# Mutations in a minibinder against an NlpC/P60 domain-containing protein

Target sequence, from Hyphomicrobiales: MTFDEYVGLPWLDRGRDREGTDCWGLLAMVYAERFGIVLPSFRDDYQTAADGEAVAGLINGHRSEWTEVPAGEERPGDALLMSLAGMPRHIGVVVCKGLVLHIERGAGSLIEGYHSMRLRRRVLGFFRHEKMA

Starting binder sequence: DEEEQRRRAAKLGRSVWRAAKQAVKSGDPKEFGYVAGVAAQSKSPTFQLLARFFERESRKKEGTLTEESARRLIEAAVRGDAKEVERLIREA

Predicted starting complex, target first:
């Protein structure tokens, strides 16, 4: 399974399509298109696409749908939770062991290594959706 | 369809290039393993050549690959120029 079609999408606060998306929107897009899983939009749940509210919703309000996966046991499609400014506000999709598809403001979507110097200290955990099992 | 494939190659090439710059600047050849992984997201022959090249770079004890050399390789791969990629690999 490859994810190259999701690379180079532009950032848009609260965006939910290929003309603009944020980190939750990218995760939801991949889940709908590749796995047939409809995730909550959370579009109306926050005023900015800083993603903290959508990611907070994943952790605090919707945890029954997600199971934490021990590091090293992650597989393609698992969600990767990361810190942003010291808070658990960023999320991406595991492409394969060691690689995440994600999008950050100012850079567009890309695939990069989450064990790299840039990301390794930001990794907070891996989560598997109940419908992925 | 050819136009879409070209756009995908350009976009993935930018992701490969960003990873390659980070790997060169890190001074740690193992970082090229991530570059190889990103390149492997494309099934195209030139990106597969890149993936194998960066995989071999990741196993070296000391990296000598420059940003200039990496850029030239990736640009040739994005163009689909397999002969140029192979030539540049031999020079690197």
């Amino acid at each position: 399974m490859t994810f190259d079609e999701y690379v180079g999408l532009p950032w848009l606060d609260r965006g939910r399509d290929r003309e603009g998306t944020d980190c939750w929107g990218l995760l939801a897009m991949v889940y709908a298109e590749r796995f047939g899983i409809v995730l909550p939009s959370f579009r109306d749940d926050y005023q900015t696409a800083a993603d903290g509210e959508a990611v907070a919703g994943l952790i605090n309000g919707h945890r029954s749908e997600w199971t934490e996966v021990p590091a090293g046991e992650e597989r393609p499609g698992d969600a990767l939770l990361m810190s942003l400014a010291g808070m658990p506000r960023h999320i991406g999709v595991v492409v394969c062991k060691g690689l995440v598809l994600h999008i950050e403001r100012g850079a567009g979507s890309l695939i990069e290594g989450y064990h790299s110097m840039r990301l390794r200290r930001r990794v907070l955990g891996f989560f598997r959706h109940e419908k992925m099992a | 369809d050819e136009e879409e494939q070209r756009r995908r190659a350009a976009k993935l090439g930018r992701s490969v290039w960003r990873a390659a710059k980070q790997a060169v600047k890190s001074g740690d050849p193992k970082e090229f393993g991530y570059v190889a992984g990103v390149a492997a997201q494309s099934k195209s022959p030139t990106f597969q050549l890149l993936a194998r090249f960066f995989e071999r770079e990741s196993r070296k004890k000391e990296g000598t690959l420059t940003e200039e050399s990496a850029r030239r390789l990736i640009e040739a791969a994005v163009r689909g120029d397999a002969k140029e990629v192979e030539r540049l690999i031999r020079e690197a």

All structures and binding effects described here were computed, not measured.

## Round 1: phenylalanine in place of Tyr34

With phenylalanine in place of the binder's Tyr34, predicted binding went down. The tyrosine, on helix 2, had rested against target Leu99, Gly113, His115 and Ser116. Phenylalanine, which lacks the hydroxyl, kept the other contacts but no longer reached Leu99, a possible cost in this setting. The starting design remained the current lead.

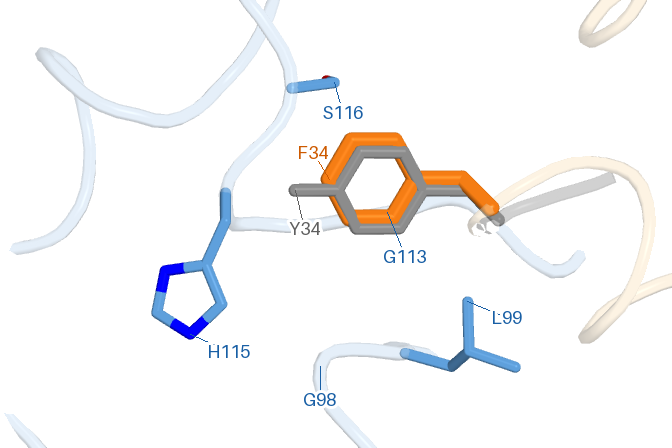
Phenylalanine (orange) in place of binder Tyr34 (gray), with target Gly98, Leu99, Gly113, His115 and Ser116 in blue. Dashes in these pictures mark polar contacts in a single prediction; the text follows the consensus of the predictions, so the two can differ.

## Round 2: lysine in place of Arg8, tyrosine in place of Lys11 and Gln41, valine in place of Tyr34

These four mutations probably brought a large loss in predicted affinity. Of the target residues that the Tyr34 ring had covered, the small valine touched only Ser116. Binder Tyr41 kept the glutamine's hydrogen bond to the backbone of target Phe3, Tyr11 kept the lysine's contacts, and Lys8 lay against target Asp4 instead of Glu5. Lost ring packing may have contributed, but no mutation was isolated, and all were discarded.

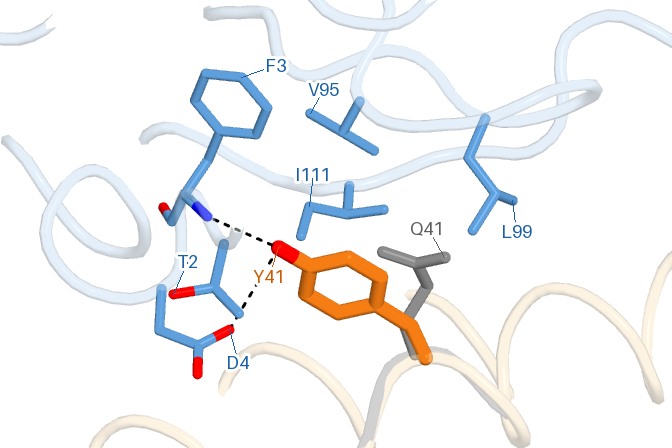
Tyrosine in place of Gln41 near target Phe3, Val95, Leu99 and Ile111, with the old binder superposed on the new pose.

## Round 3: alanine in place of Arg8, lysine in place of Glu31

After these mutations, predicted affinity was much lower, and the binder could not be placed reliably. Arg8, on helix 1, had touched target Glu5, while Glu31, on helix 2, had grazed target Ser116 and Met117. The pair removed a positive charge near an acidic patch and reversed a negative one near a basic loop; either could have hurt.

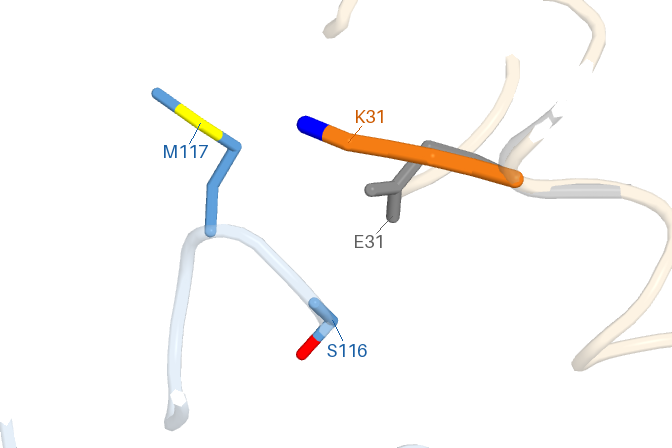
Lysine in place of Glu31 near target Ser116 and Met117, with the variant superposed on the earlier pose.

## Round 4: glutamate in place of Lys11

Benchmarked against the current lead, the Glu11 variant ranked about equally for predicted binding and was not adopted. Both side chains lay against target Val7 and Gly8. Charge apparently mattered little at this helix 1 position, consistent with its uncharged partners.

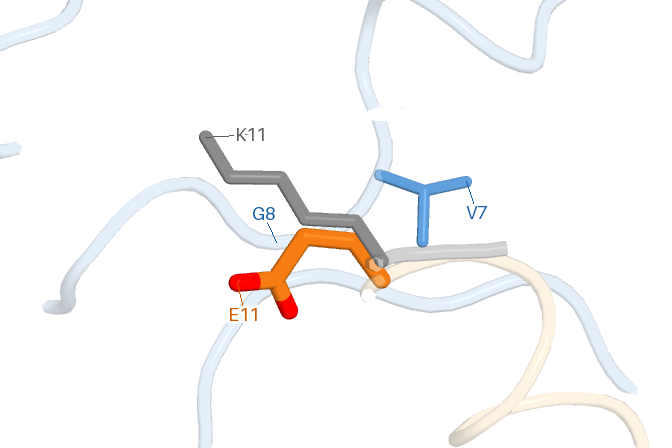
Glutamate in place of Lys11, beside target Val7 and Gly8.

## Round 5: lysine in place of Gly37, glutamine in place of Glu57

The modelled interface after these mutations was plausibly more stable, and both entered the current lead. Gly37, on helix 2, had hardly reached target Leu99. Lysine laid its long chain against that leucine and hydrogen-bonded to the backbone of target Lys97. Binder Arg18 also gained a salt bridge to target Glu104, while Tyr34 let go of target Leu99 and Gly113. Position 57 made no lasting contact, so lysine was the likelier, though unproven, contributor.

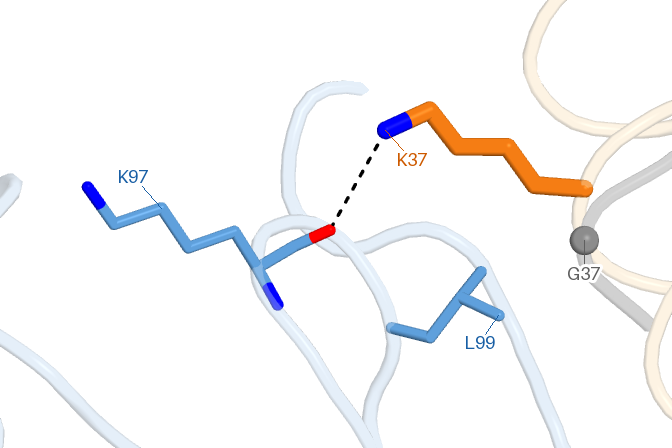
Lysine in place of Gly37, beside target Lys97 and Leu99.

## Round 6: aspartate in place of Arg8, lysine in place of Asp28, glutamine in place of Tyr34, histidine in place of Lys37

With this set, predicted binding went down sharply, and no dependable pose emerged. In the current lead, Arg8 formed a salt bridge with target Asp4, Asp28 touched target Met117, and Tyr34 hydrogen-bonded to the backbone of target His115. All were replaced along with Lys37, so blame could not be assigned, although aspartate facing aspartate would be expected to repel.

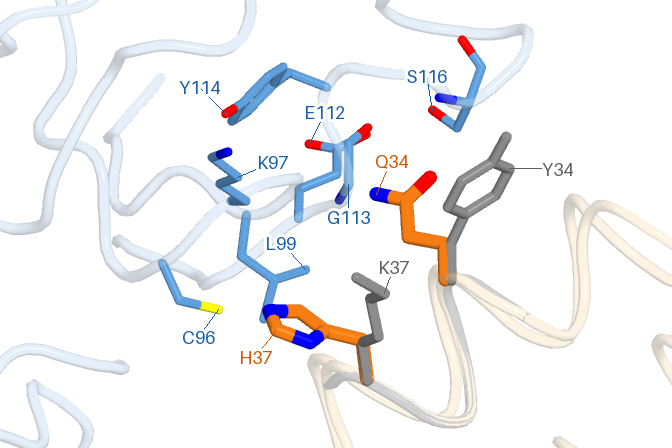
Glutamine in place of Tyr34 and histidine in place of Lys37 near target Lys97, Leu99, Gly113 and Ser116, superposed on the earlier pose.

## Round 7: methionine in place of Arg18 and Val38, asparagine in place of Asp28, phenylalanine in place of Glu31

The likely result was a large loss in predicted affinity, with the binding mode left unresolved. Binder Arg18 had paired with target Glu104 and binder Glu31 with target Arg120, while binder Val38 had rested on target Ile111. Hydrophobic replacements could form neither salt bridge, which may explain part of the decline.

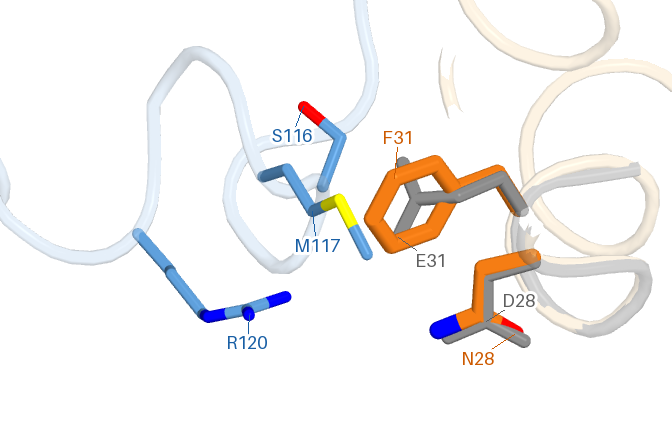
Phenylalanine in place of Glu31 and asparagine in place of Asp28 near target Ser116, Met117 and Arg120, superposed on the earlier pose.

## Round 8: isoleucine in place of Gln22, arginine in place of Tyr34

After this pair, computed affinity was far lower, and the model settled on no convincing complex. Gln22, on helix 1, had touched target Arg118, and Tyr34 had covered target His115 and Ser116. A flexible, charged arginine may have been a poor substitute for the ring, though the isoleucine could also have contributed.

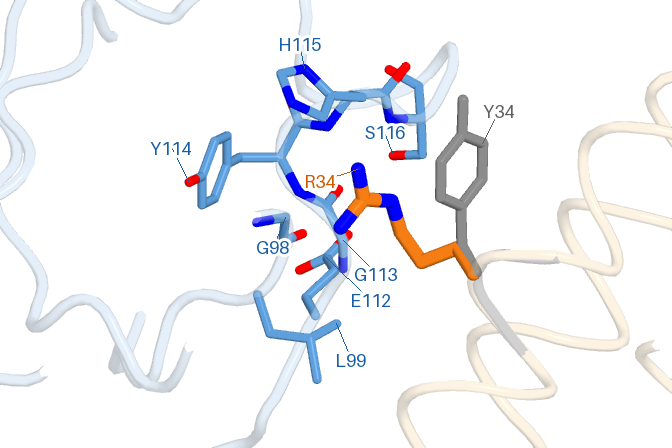
Arginine in place of Tyr34 near target Leu99 and Glu112 through Ser116, superposed on the earlier pose.

## Round 9: glutamate in place of Ser15, tyrosine in place of Lys37

Against the current lead, this variant ranked far lower for predicted binding, and its placement was uncertain. Ser15, on helix 1, had hydrogen-bonded to the backbone of target Ile111, and Lys37 to that of target Lys97. Both bonds were put at risk, since glutamate is larger than serine and normally cannot donate, and tyrosine lacks lysine's flexibility.

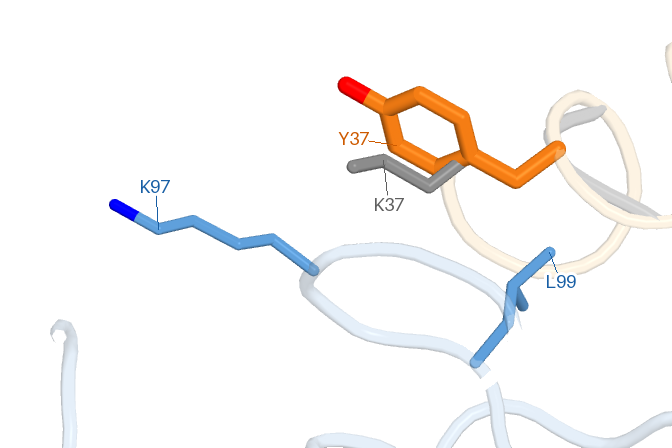
Tyrosine in place of Lys37 near target Lys97 and Leu99, superposed on the earlier pose.

## Round 10: glycine in place of Lys37, asparagine in place of Ala39, leucine in place of Ala70, arginine in place of Glu86

The modelled interface was plausibly much less stable. Glycine gave up the bond to target Lys97 and only brushed target Leu99. The binder shifted, and its Arg18 lost the salt bridge to target Glu104. This supported a role for Lys37, but the other mutations, none in steady contact with the target, might have disturbed the binder's fold.

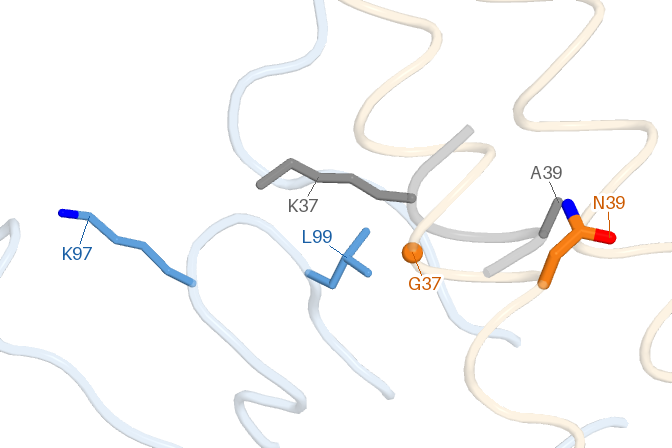
Glycine in place of Lys37 and asparagine in place of Ala39, with target Lys97 and Leu99.

## Round 11: histidine in place of Tyr34

With histidine at position 34, predicted binding went down steeply. It still touched target His115 and Ser116 but lost tyrosine's hydrogen bond to the His115 backbone, and binder Glu31 lost contact with target Ser116. The smaller, more polar ring may have covered this surface less well.

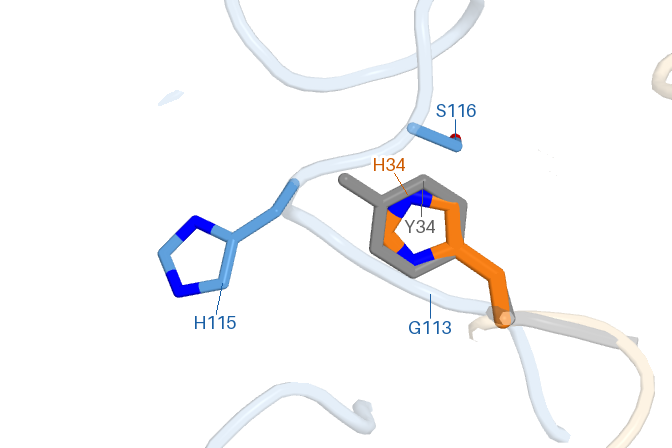
Histidine in place of Tyr34, beside target Gly113, His115 and Ser116.

## Round 12: leucine in place of Glu31

Leucine here probably caused a large loss in computed affinity, and no trustworthy pose was found. Glu31 had packed against target Ser116 and Met117, hydrogen-bonded to the Met117 backbone and paired with target Arg120. Leucine is similar in size but offers neither polar interaction, which pointed to the carboxylate as the important feature.

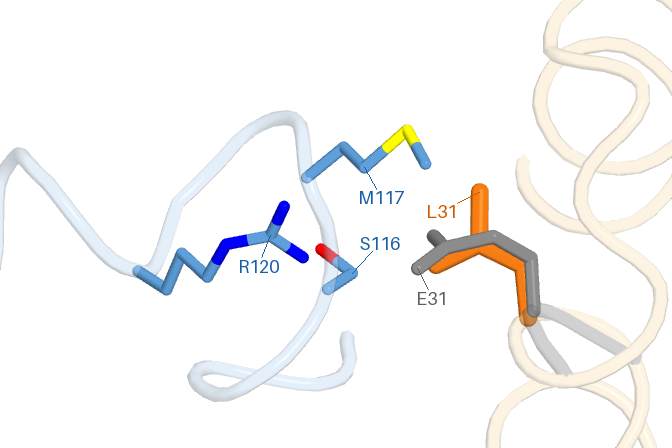
Leucine in place of Glu31 near target Ser116, Met117 and Arg120, superposed on the earlier pose.

## Round 13: asparagine in place of Lys11

After this mutation, predicted affinity was higher, and the variant became the current lead. Asparagine retained the packing against target Val7 and Gly8 and added a hydrogen bond to the Val7 backbone, while binder Arg8 gained contact with target Glu5. A short amide seemed well suited to the exposed backbone of this loop.

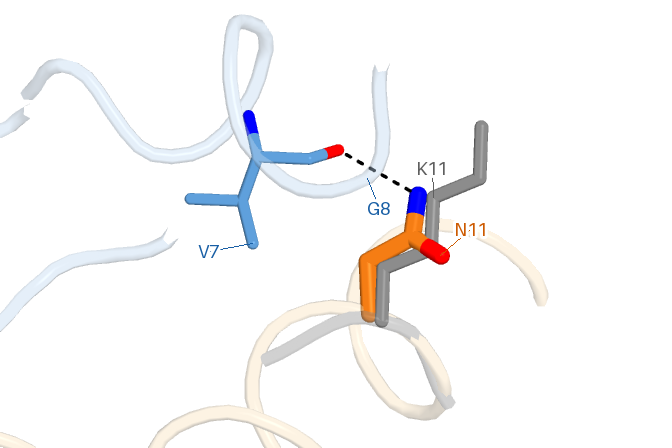
Asparagine in place of Lys11, beside target Val7 and Gly8.

## Round 14: isoleucine in place of Glu31

Benchmarked against the current lead, the Ile31 variant ranked far lower for predicted binding. Isoleucine kept none of glutamate's contacts with target Ser116, Met117 and Arg120. The binder moved, and despite some new contacts, its distant Arg8 lost salt bridges to target Asp4 and Glu5. Glu31 thus appeared to anchor the whole pose.

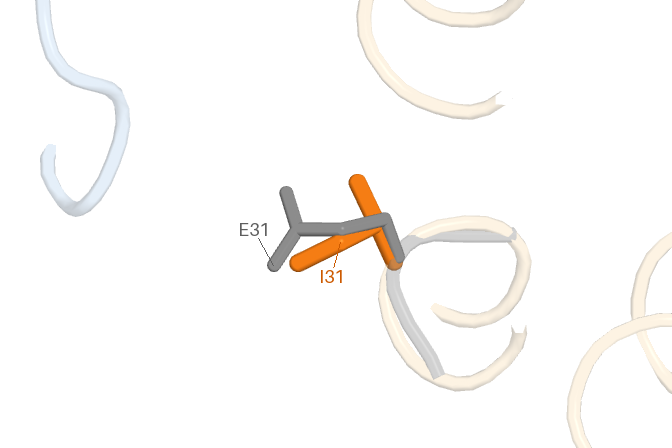
Isoleucine in place of Glu31, with the old binder superposed on the new pose and no target residue near enough to draw.

## Round 15: arginine in place of Asn11, alanine in place of Lys25

The modelled interface after this pair was plausibly less stable, so Asn11 was retained. Arginine preserved both the packing against target Val7 and Gly8 and the backbone hydrogen bond, and position 25 had no persistent target contact before or after. The contacts did not explain the decline.

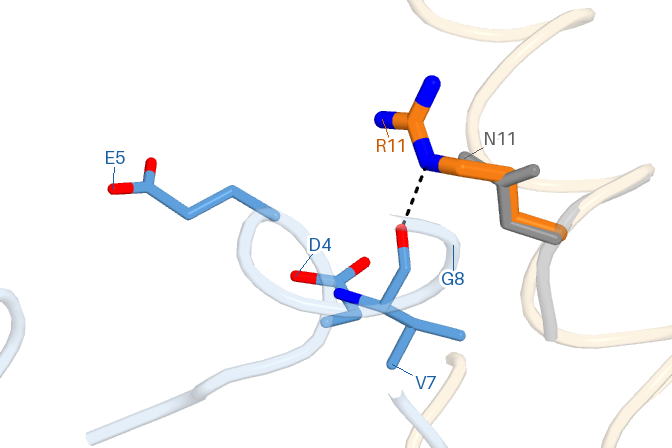
Arginine in place of Asn11, near target Asp4, Glu5, Val7 and Gly8.

## Round 16: serine in place of Ala19, leucine in place of Gln22, phenylalanine in place of Tyr34, isoleucine in place of Val38

With these mutations, predicted binding went up, and all four were kept. Isoleucine packed against target Ile111, which valine had by then only skimmed. Phenylalanine gave up the bond to target His115 but added contact with target Gly113. Binder Ser19 and Leu22 touched the target only lightly, and Arg18 gained a salt bridge to target Glu112. No single mutation could be credited. Phenylalanine had lowered predicted binding in round 1, so it was either offset here or better suited to a binder whose Lys37 already covered target Leu99.

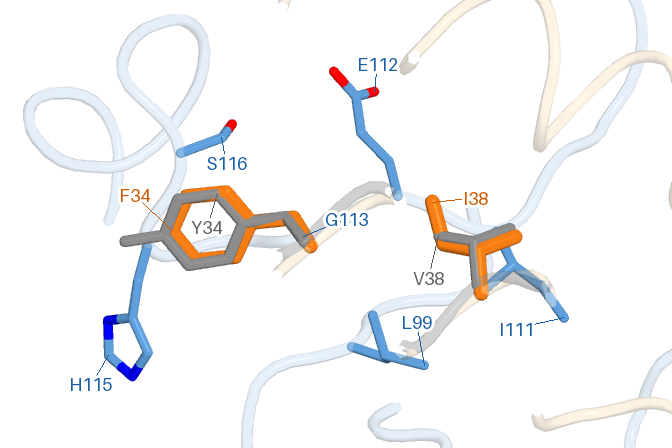
Phenylalanine in place of Tyr34 and isoleucine in place of Val38, with target Leu99, Ile111, Glu112, Gly113, His115 and Ser116.

## Final design and target preferences

The round 16 design was the best overall, with a confidently modelled interface and far better predicted binding than the start. It carried Asn11, Ser19, Leu22, Phe34, Lys37, Ile38 and Gln57.

Final binder sequence: DEEEQRRRAANLGRSVWRSAKLAVKSGDPKEFGFVAKIAAQSKSPTFQLLARFFERQSRKKEGTLTEESARRLIEAAVRGDAKEVERLIREA

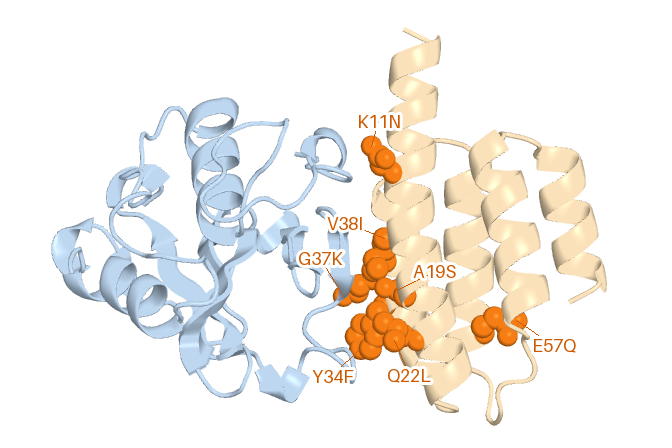
The final complex, with the target in pale blue, the binder in pale orange and side chains that differ from the start as orange spheres.

The predictions favored a binder that met the target's exposed backbone and charges with matching polar groups around a modest hydrophobic patch. On helix 2, the clearest preference was for Glu31, engaging target Met117 and Arg120. Position 34 did best with tyrosine or phenylalanine over target His115 and Ser116. Lys37, reaching target Lys97 and Leu99, and Ile38, against target Ile111, were favored, although neither was tested alone.

On helix 1, the predictions favored a short amide at position 11 for the backbone of target Val7. The best design also retained Arg8 against target Asp4, Ser15 at the backbone of target Ile111 and Arg18 against target Glu112; these were replaced only in combinations, all of which fared much worse.

The predictions argued most directly against hydrophobic side chains at position 31 and histidine at position 34. Less conclusively, they disfavored reversing the charge at position 8 or 31, removing the ring at 34 and giving up the lysine at 37.